The target was an MBL fold metallo-hydrolase from Archaeoglobaceae.

Target sequence: MEVIKGVRVIEGLNRGKFPYCNVVKVGEVVIDAGAGIEVMRKLRDKKLILSHLHPDHSSGAWLFKEILAPEEGKVTLDSLARRFVTPELIETWKRFISTATGLREFECERYEEGVIIEEPEIAAISVKGHTIDHHVFLIEQKVLFGGDVDLTSFGPFYGNPEADPYLFEKEINKLLDLDFEVFVSAHSKPVFGKEEAVSKIMEFKNKIKEREDKILALLEEPRSIDKIVELSPIYGRKPYAKEILDFFEKIMVEKHIKKLEKEGKIREEDGKYVKA

Starting minibinder sequence: MKKKKLTKKEARKLFKELNERLKKLLKNAKSKEQKRKIKEIIIFMQWVEYFPSNGDKVPADEFEKEILKLLAEVDPELYEEFKDKLRIFFRTIR

This is the structural model for those sequences.
Amino acid sequence: MEVIKGVRVIEGLNRGKFPYCNVVKVGEVVIDAGAGIEVMRKLRDKKLILSHLHPDHSSGAWLFKEILAPEEGKVTLDSLARRFVTPELIETWKRFISTATGLREFECERYEEGVIIEEPEIAAISVKGHTIDHHVFLIEQKVLFGGDVDLTSFGPFYGNPEADPYLFEKEINKLLDLDFEVFVSAHSKPVFGKEEAVSKIMEFKNKIKEREDKILALLEEPRSIDKIVELSPIYGRKPYAKEILDFFEKIMVEKHIKKLEKEGKIREEDGKYVKA
Amino acid sequence: MKKKKLTKKEARKLFKELNERLKKLLKNAKSKEQKRKIKEIIIFMQWVEYFPSNGDKVPADEFEKEILKLLAEVDPELYEEFKDKLRIFFRTIR
Repeated sequence: MEVIKGVRVIEGLNRGKFPYCNVVKVGEVVIDAGAGIEVMRKLRDKKLILSHLHPDHSSGAWLFKEILAPEEGKVTLDSLARRFVTPELIETWKRFISTATGLREFECERYEEGVIIEEPEIAAISVKGHTIDHHVFLIEQKVLFGGDVDLTSFGPFYGNPEADPYLFEKEINKLLDLDFEVFVSAHSKPVFGKEEAVSKIMEFKNKIKEREDKILALLEEPRSIDKIVELSPIYGRKPYAKEILDFFEKIMVEKHIKKLEKEGKIREEDGKYVKA
Repeated sequence: MKKKKLTKKEARKLFKELNERLKKLLKNAKSKEQKRKIKEIIIFMQWVEYFPSNGDKVPADEFEKEILKLLAEVDPELYEEFKDKLRIFFRTIR
């Protein structure tokens, strides 16, 4: 889909849902590599820019000769697992990601914030918190590729050890004042018009506070983390893959608990938390 | 070739039954390596159950291969009991 002249959004497999993503092609540049291996193979002669290293964005990177990423050097299943999953799941994560995405190791060069490609003009903007190094891209001063500011109805995902939902919330505000006409994200359809895009970005961002408020409300009574996860304030019903979603929800809940405790809004007593 | 596809209800029943059997096997597992393999089957099964949606391509061949291999390694009798239903499931989601 050509969202403006010369800027094309290629919808990933599974309609851009995990383990895939939407990618952008503009001139001889491709942004992200998670559309599916066969899709990415057709783009392999282009220069690749990665928004961040989650496997749904980086899975096809090994096909490319020139790769710009938020880090430099060798990226492997092992190095990614050590960032994105708890130690006891490293080997399982590596096998799963390799099986699901076809991700292989690759080498990359680092980019910094600012204009990283002059023609077409592509400027990188740091929007941390989804990962420690997530970036968005302003393309030709008209198209904002927001990466995993993805505008899904679920909202932000922060079920990885390094994720920081409160940093992410703060960093997303950088997007509100940027001059753009079209917002493109990794997992949703393009949004045409800045006013509508800002509204949707705010709705997405506000999910973090919404979830925090739900968790605080559950703590009118003393509860363990496991009990909070059982009540499922983030995922709600889990008709499929309950154990996997419980794992992610626990990580996300723990991040809210940490912040609420630091603010003195809750306290811990014998492995349970309660409103202070 | 008797049955080419599972319904959603049949698939959920298959996964529930296998998951319960695998959790019991995990409790009785004697080595760290056997425990790891059983946990991997449980996780892979849940993820594969989560994936079937809109008829988009799923790497069913790769998941089928890994799941059946691990199952045969951890419990050959359980493998024999479930292998044909699992093969039908993976055919369903291709």

Every structure and binding outcome described here came from prediction, and none from measurement.

The first variant carried N19R and E49D, which according to the model likely diminished binding relative to the starting design. In the binder's first helix, N19 had only grazed target E243, while E49 in the second helix had rested against target Y240. The variant could not be placed reliably on the target, so neither mutation could be singled out. The starting design remained the incumbent.

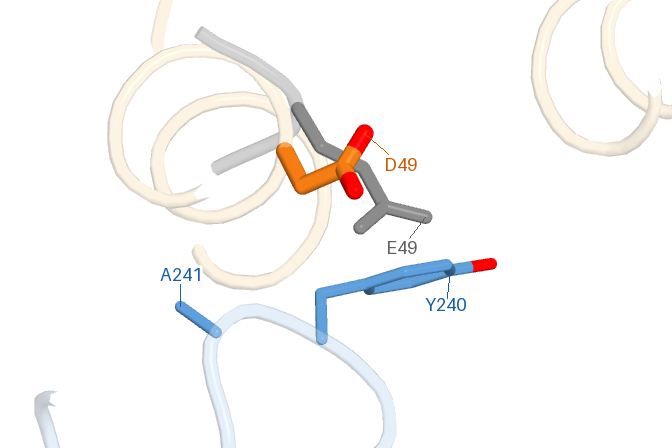
E49D beside target Y240 and A241, with the old side chain in gray, the new one in orange and the target's residues in blue. Here and below, any dashes link polar atoms that lie close in one sampled model; the text goes by what most predictions agree on, which may be fewer bonds.

The variant with Q46I and W47V was predicted to bind far less tightly than the incumbent. Binder Q46 had lain against target A241 and E243, hydrogen-bonding to E243 and the backbone of I244. Its neighbor in the second helix, W47, had covered target F18, F96 and I244. No dependable complex emerged, but isoleucine lacks glutamine's hydrogen-bonding amide and valine offers little of tryptophan's surface, so either loss could have mattered.

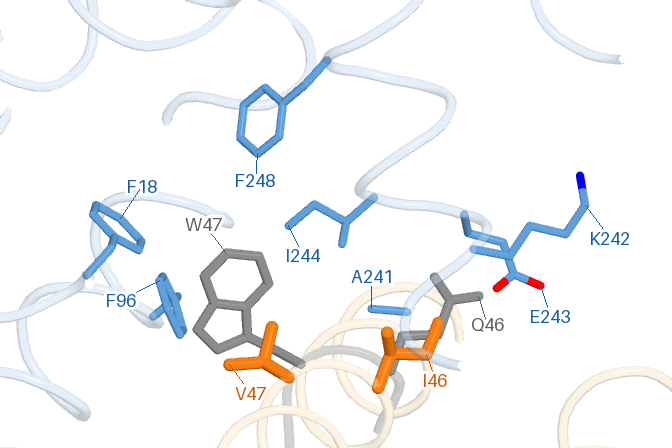
Q46I and W47V among target F18, F96, A241, E243 and I244.

Introducing E40D and E49D into the second helix increased the predicted affinity, and both were carried forward. Each shortened an acidic side chain without altering its charge. Binder D40 kept the hydrogen bond and packing with target T92 and the salt bridge to R95, and now also packed against that arginine. Binder D49 still lay on target Y240. A closer fit to the arginine was a plausible explanation, although neither mutation was tested alone.

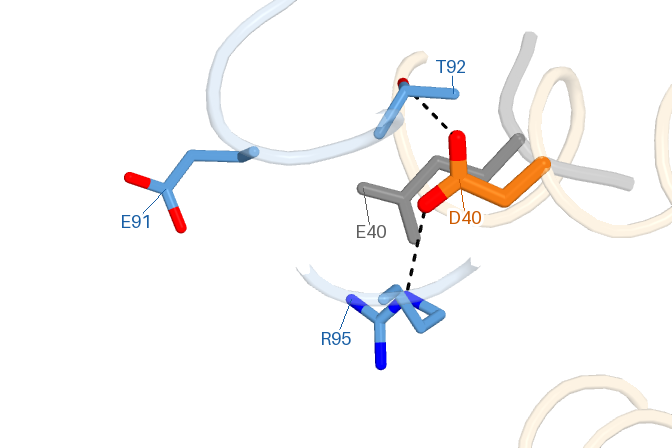
E40D with target E91, T92 and R95.

The modelled effect of D56E was to reduce binding sharply, and it was discarded. In the new incumbent, binder loop residue D56 formed salt bridges with target R15 and K17. Glutamate gave these up and leaned on target N14 instead. Since the charge was unchanged, the extra methylene group probably put the carboxylate in a less useful place.

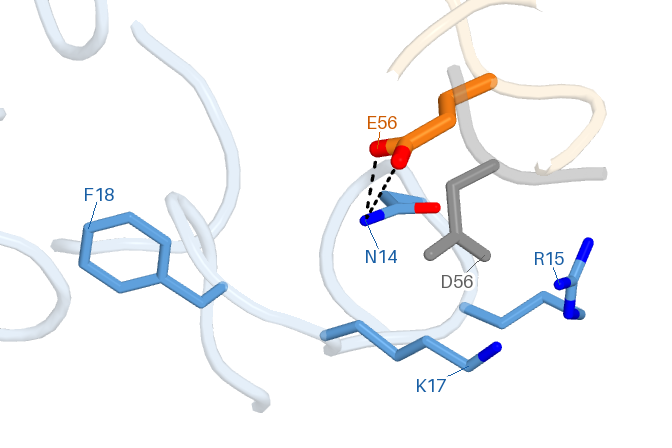
D56E near target N14, R15, K17 and F18.

In the mutant bearing F44L and K57Y, predicted binding was enhanced, making it the incumbent. In the binder's second helix, F44 had touched target R95 and F96, whereas leucine kept only F96. In the binder's loop, K57 had made a backbone hydrogen bond to target N14, whereas tyrosine packed against target L13. The ring may have supplied useful nonpolar contact, but its contribution could not be separated from that of F44L.

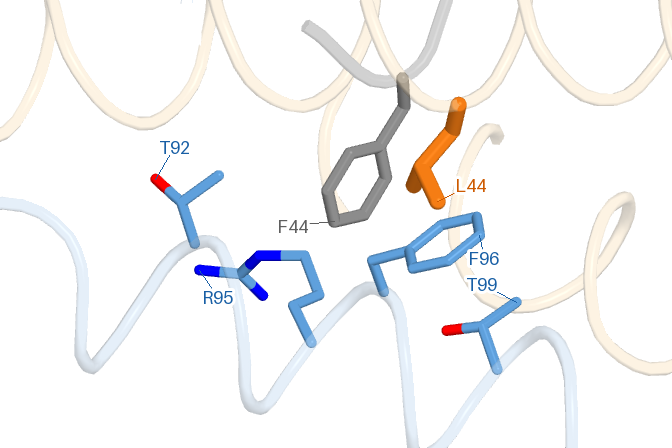
F44L with target T92, R95, F96 and T99.

Computed against the incumbent, the combination of R36E, S53G and D56E was negative for binding. In the binder's second helix, R36 had touched target E91, but glutamate found no lasting partner, and position 53 had none before or after. Binder E56 only brushed target N14. Binder D40 also lost its hydrogen bond to target T92 and its hold on R95. New contacts elsewhere, including binder W47 against target T92, apparently did not compensate, and the variant was dropped.

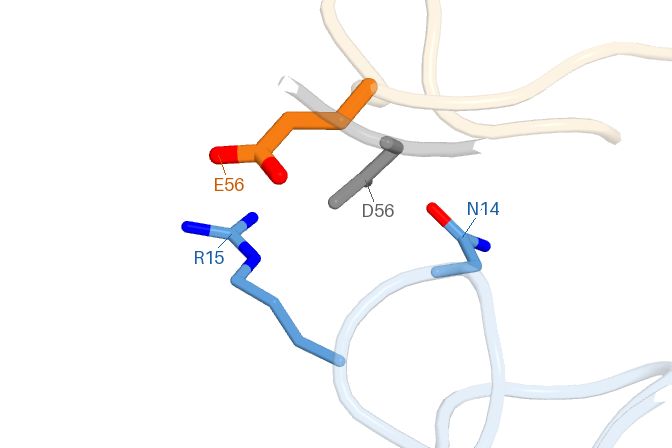
D56E beside target N14 and R15.

Applied alone to the same incumbent, D56E likely diminished binding by a wide margin, according to the model. Aspartate had packed against target N14, while glutamate merely skimmed L13, N14 and R15. The variant fell behind even though binder Q46 and D49 gained contact with target A241 and Y240, respectively, which suggested that the fit of the loop counted for more.

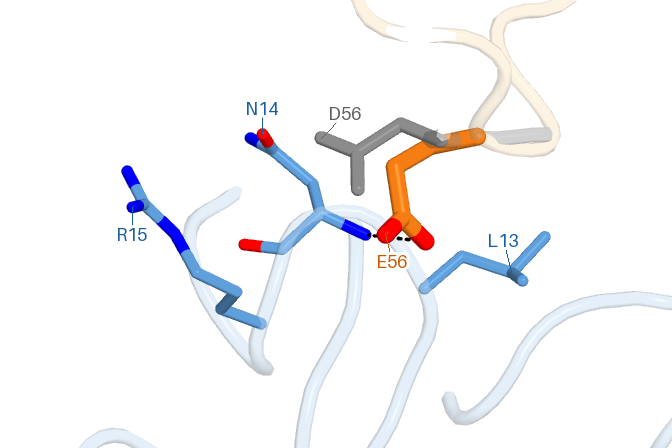
D56E with target L13, N14 and R15.

A variant pairing D40S with D56E was expected to bind much less tightly than the incumbent. Serine removed the charge with which binder D40 had paired with target R95, and the loop mutation altered the residue lying against target N14. The model found no trustworthy arrangement for this complex. Because D56E had been so costly alone, the result said little about serine.

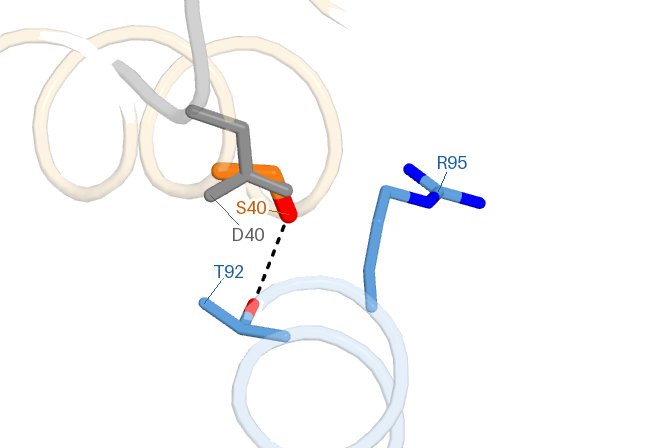
D40S near target T92 and R95.

Introducing Q46E, F51M and S53I into the second helix raised the computed affinity, and all three were kept. Binder E46 preserved glutamine's hydrogen bond to the backbone of target A241 and added packing against Y240. Binder F51 had rested on target P19, whereas methionine scarcely reached N14, and binder I53 made no sustained contact with the target.

Elsewhere, binder R36 gained a hydrogen bond to target T92 and a salt bridge to E243, binder I43 reached target A241, and binder W47 left target F18. The benefit may have come from this wider resettling of the helix, for which no single mutation could be credited.

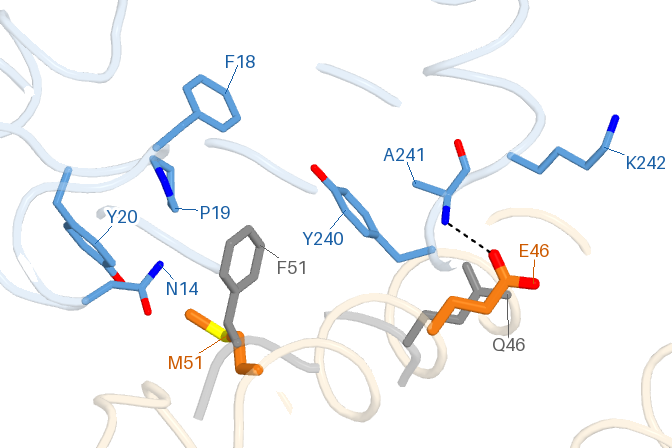
Q46E and F51M among target N14, P19, Y240 and A241.

What W47F and F63K together did to predicted binding was reduce it greatly. Binder W47 had spanned target P19, F96 and Y240, and F63 in the binder's third helix had covered target T99 and A100. The variant had no convincing placement and was set aside. A smaller ring at one site and a charge in place of a nonpolar face at the other presumably eroded the hydrophobic packing, in unknown shares.

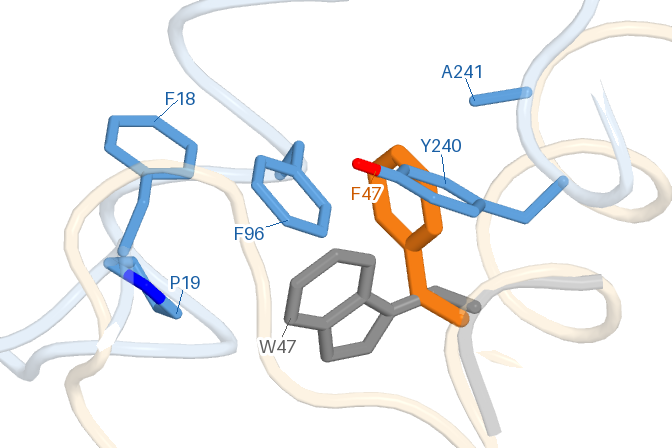
W47F, with the variant laid onto the earlier design's pose, near target F18, P19, F96 and Y240.

In the R12H mutant, modelled binding was enhanced, and this variant became the incumbent. Neither arginine nor histidine at this site in the first helix held a steady contact with the target. Binder Y57, however, gained packing and a backbone hydrogen bond with target N14. The effect appeared to be indirect, and the contacts did not reveal how it arose.

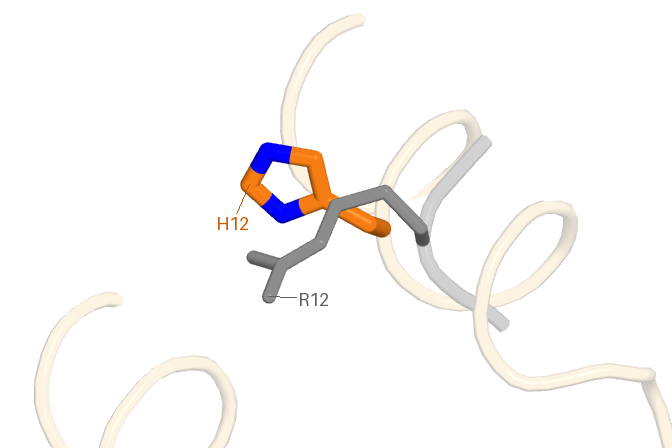
R12H, with no target residue close enough to be drawn.

For D40S combined with I53G, the computed outcome was strongly negative for binding. Binder D40 had hydrogen-bonded to target T92 and formed a salt bridge with R95, but serine made only glancing contact with these and E91. Binder R36 also lost its bonds to target T92 and E243, although binder K39 picked up the latter. Binder position 53 stayed out of contact. The missing carboxylate was the visible change, yet the glycine could equally have been responsible.

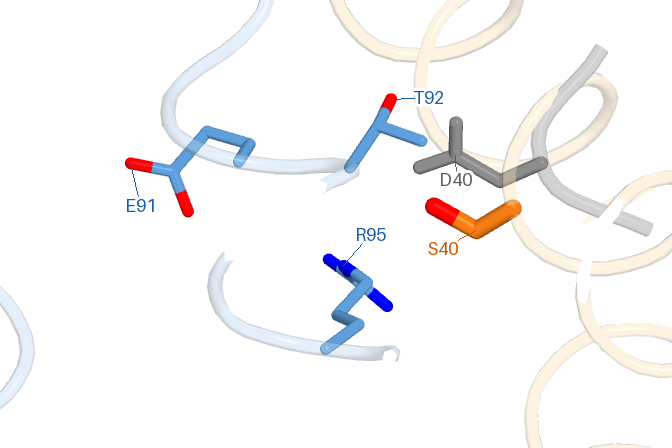
D40S with target E91, T92 and R95.

From what the model indicated, D56E on this incumbent likely weakened binding severely. Binder D56 had packed against target N14 while pairing with R15 and K17, and glutamate engaged only R15. The binder also shifted on the target, and its R36 lost hold of target T92 and E243. A small mismatch in the loop thus seemed able to disturb distant parts of the interface.

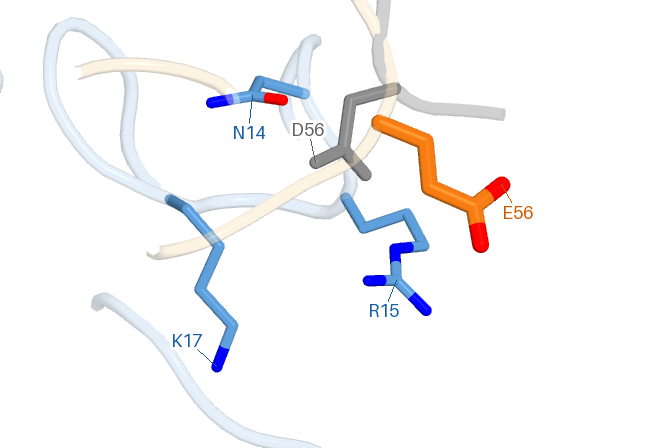
D56E beside target N14, R15 and K17.

The variant combining D56E with I93L was predicted to bind far more weakly than the incumbent. Binder E56 retained only the salt bridge to target R15, and the adjacent binder Y57 lost its contacts with target N14 and Y20. Position 93, in the binder's fourth helix, had no persistent target contact with either side chain. The earlier results for D56E alone made it the probable cause.

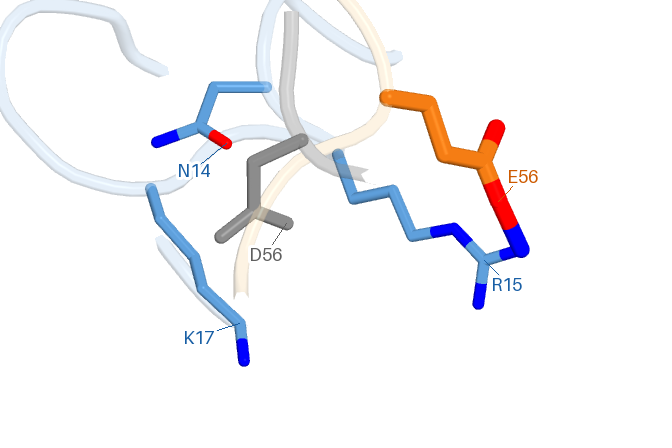
D56E and the nearby target residues N14, R15 and K17.

Introducing I53G and I67V decreased the expected affinity. Neither binder position, in the second and third helices respectively, engaged the target steadily before or after. Nevertheless, binder D56 lost its packing on target N14 and its salt bridge to K17, and binder Y57 lost its backbone hydrogen bond to target N14. Trimming these side chains may have removed support for the loop.

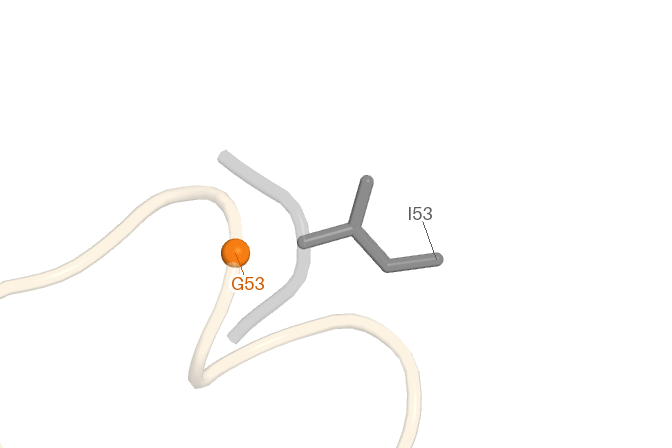
I53G, with no target residue near enough to appear.

The computed effect of I53G alone was a large reduction in binding. Although neither side chain had a lasting target partner, the binder shifted, parting its I43 from target A241, its W47 from target Y240 and its Y50 from target P239. Glycine makes a backbone flexible and tends to destabilize helices, so it may have loosened the helix that presented these residues. The contacts did not explain why the penalty had been milder alongside I67V.

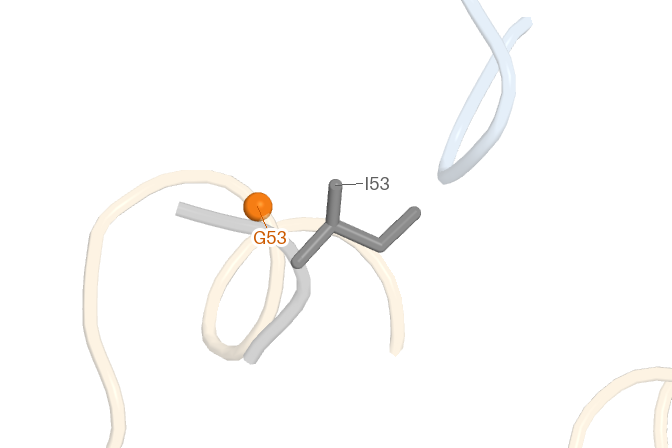
I53G, with the old binder laid onto the new pose and no target residue close enough to be drawn.

Computed against the incumbent, R36E with R91N was strongly negative for binding. Binder R36 had hydrogen-bonded to target T92 and paired with E243, whereas glutamate held neither and might have been repelled by the acidic partner. Position 91, in the binder's fourth helix, had no stable target contact in either form. The binder moved, and its E46 lost the packing on target Y240 and the hydrogen bond to A241. The charge reversal was the likelier cause, though it was never isolated.

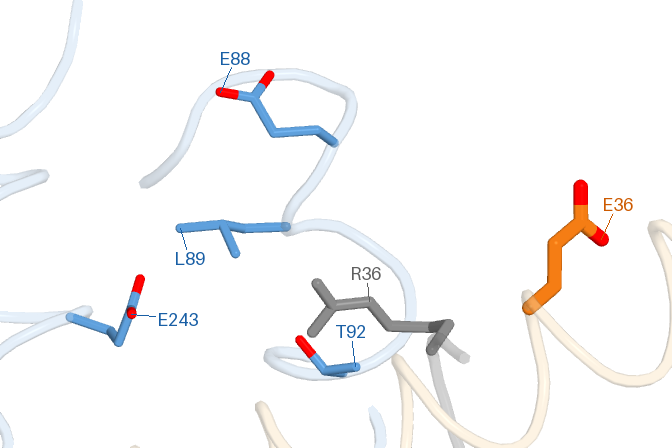
R36E among target E88, L89, T92 and E243.

The best design overall was therefore the incumbent established by R12H, which also carried E40D, F44L, Q46E, E49D, F51M, S53I and K57Y. It was predicted to bind far better than the starting design, and its interface was modelled with confidence.

Final sequence: MKKKKLTKKEAHKLFKELNERLKKLLKNAKSKEQKRKIKDIIILMEWVDYMPINGDYVPADEFEKEILKLLAEVDPELYEEFKDKLRIFFRTIR

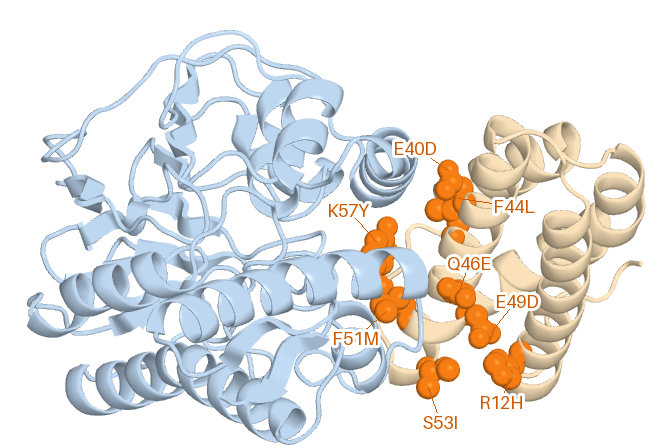
The whole final complex, with the target in pale blue, the binder in pale orange and the side chains that differ from the start as orange spheres.

The predictions favored a binder that presented a nonpolar center edged with well-placed charges. From the binder's second helix, I43 met target A241 and I244, and leucine at 44 sufficed to cover target F96. The broad ring of binder W47 spanned target P19, F96 and Y240, while binder Y50 and M51 also packed around that tyrosine. Binder F63 extended the nonpolar surface over target F96, T99 and A100.

Around this center, the favored binder had arginine at 36 for target T92 and E243, aspartate at 40 for target T92 and R95, and a hydrogen-bonding side chain at 46 for the backbone of target A241. Its loop offered a short acid at 56 to target R15 and K17, and tyrosine at 57 to target L13, N14 and Y20. Away from direct contact, histidine at binder position 12 and isoleucine at 53 were preferred.

The predictions argued most clearly against glutamate at binder position 56 and glycine at 53, each of which was costly alone. With less certainty, since these changes came in combinations, they disfavored reversing the charge at 36, removing the acid at 40, making 46 nonpolar, shrinking the tryptophan at 47 and placing a charge at 63.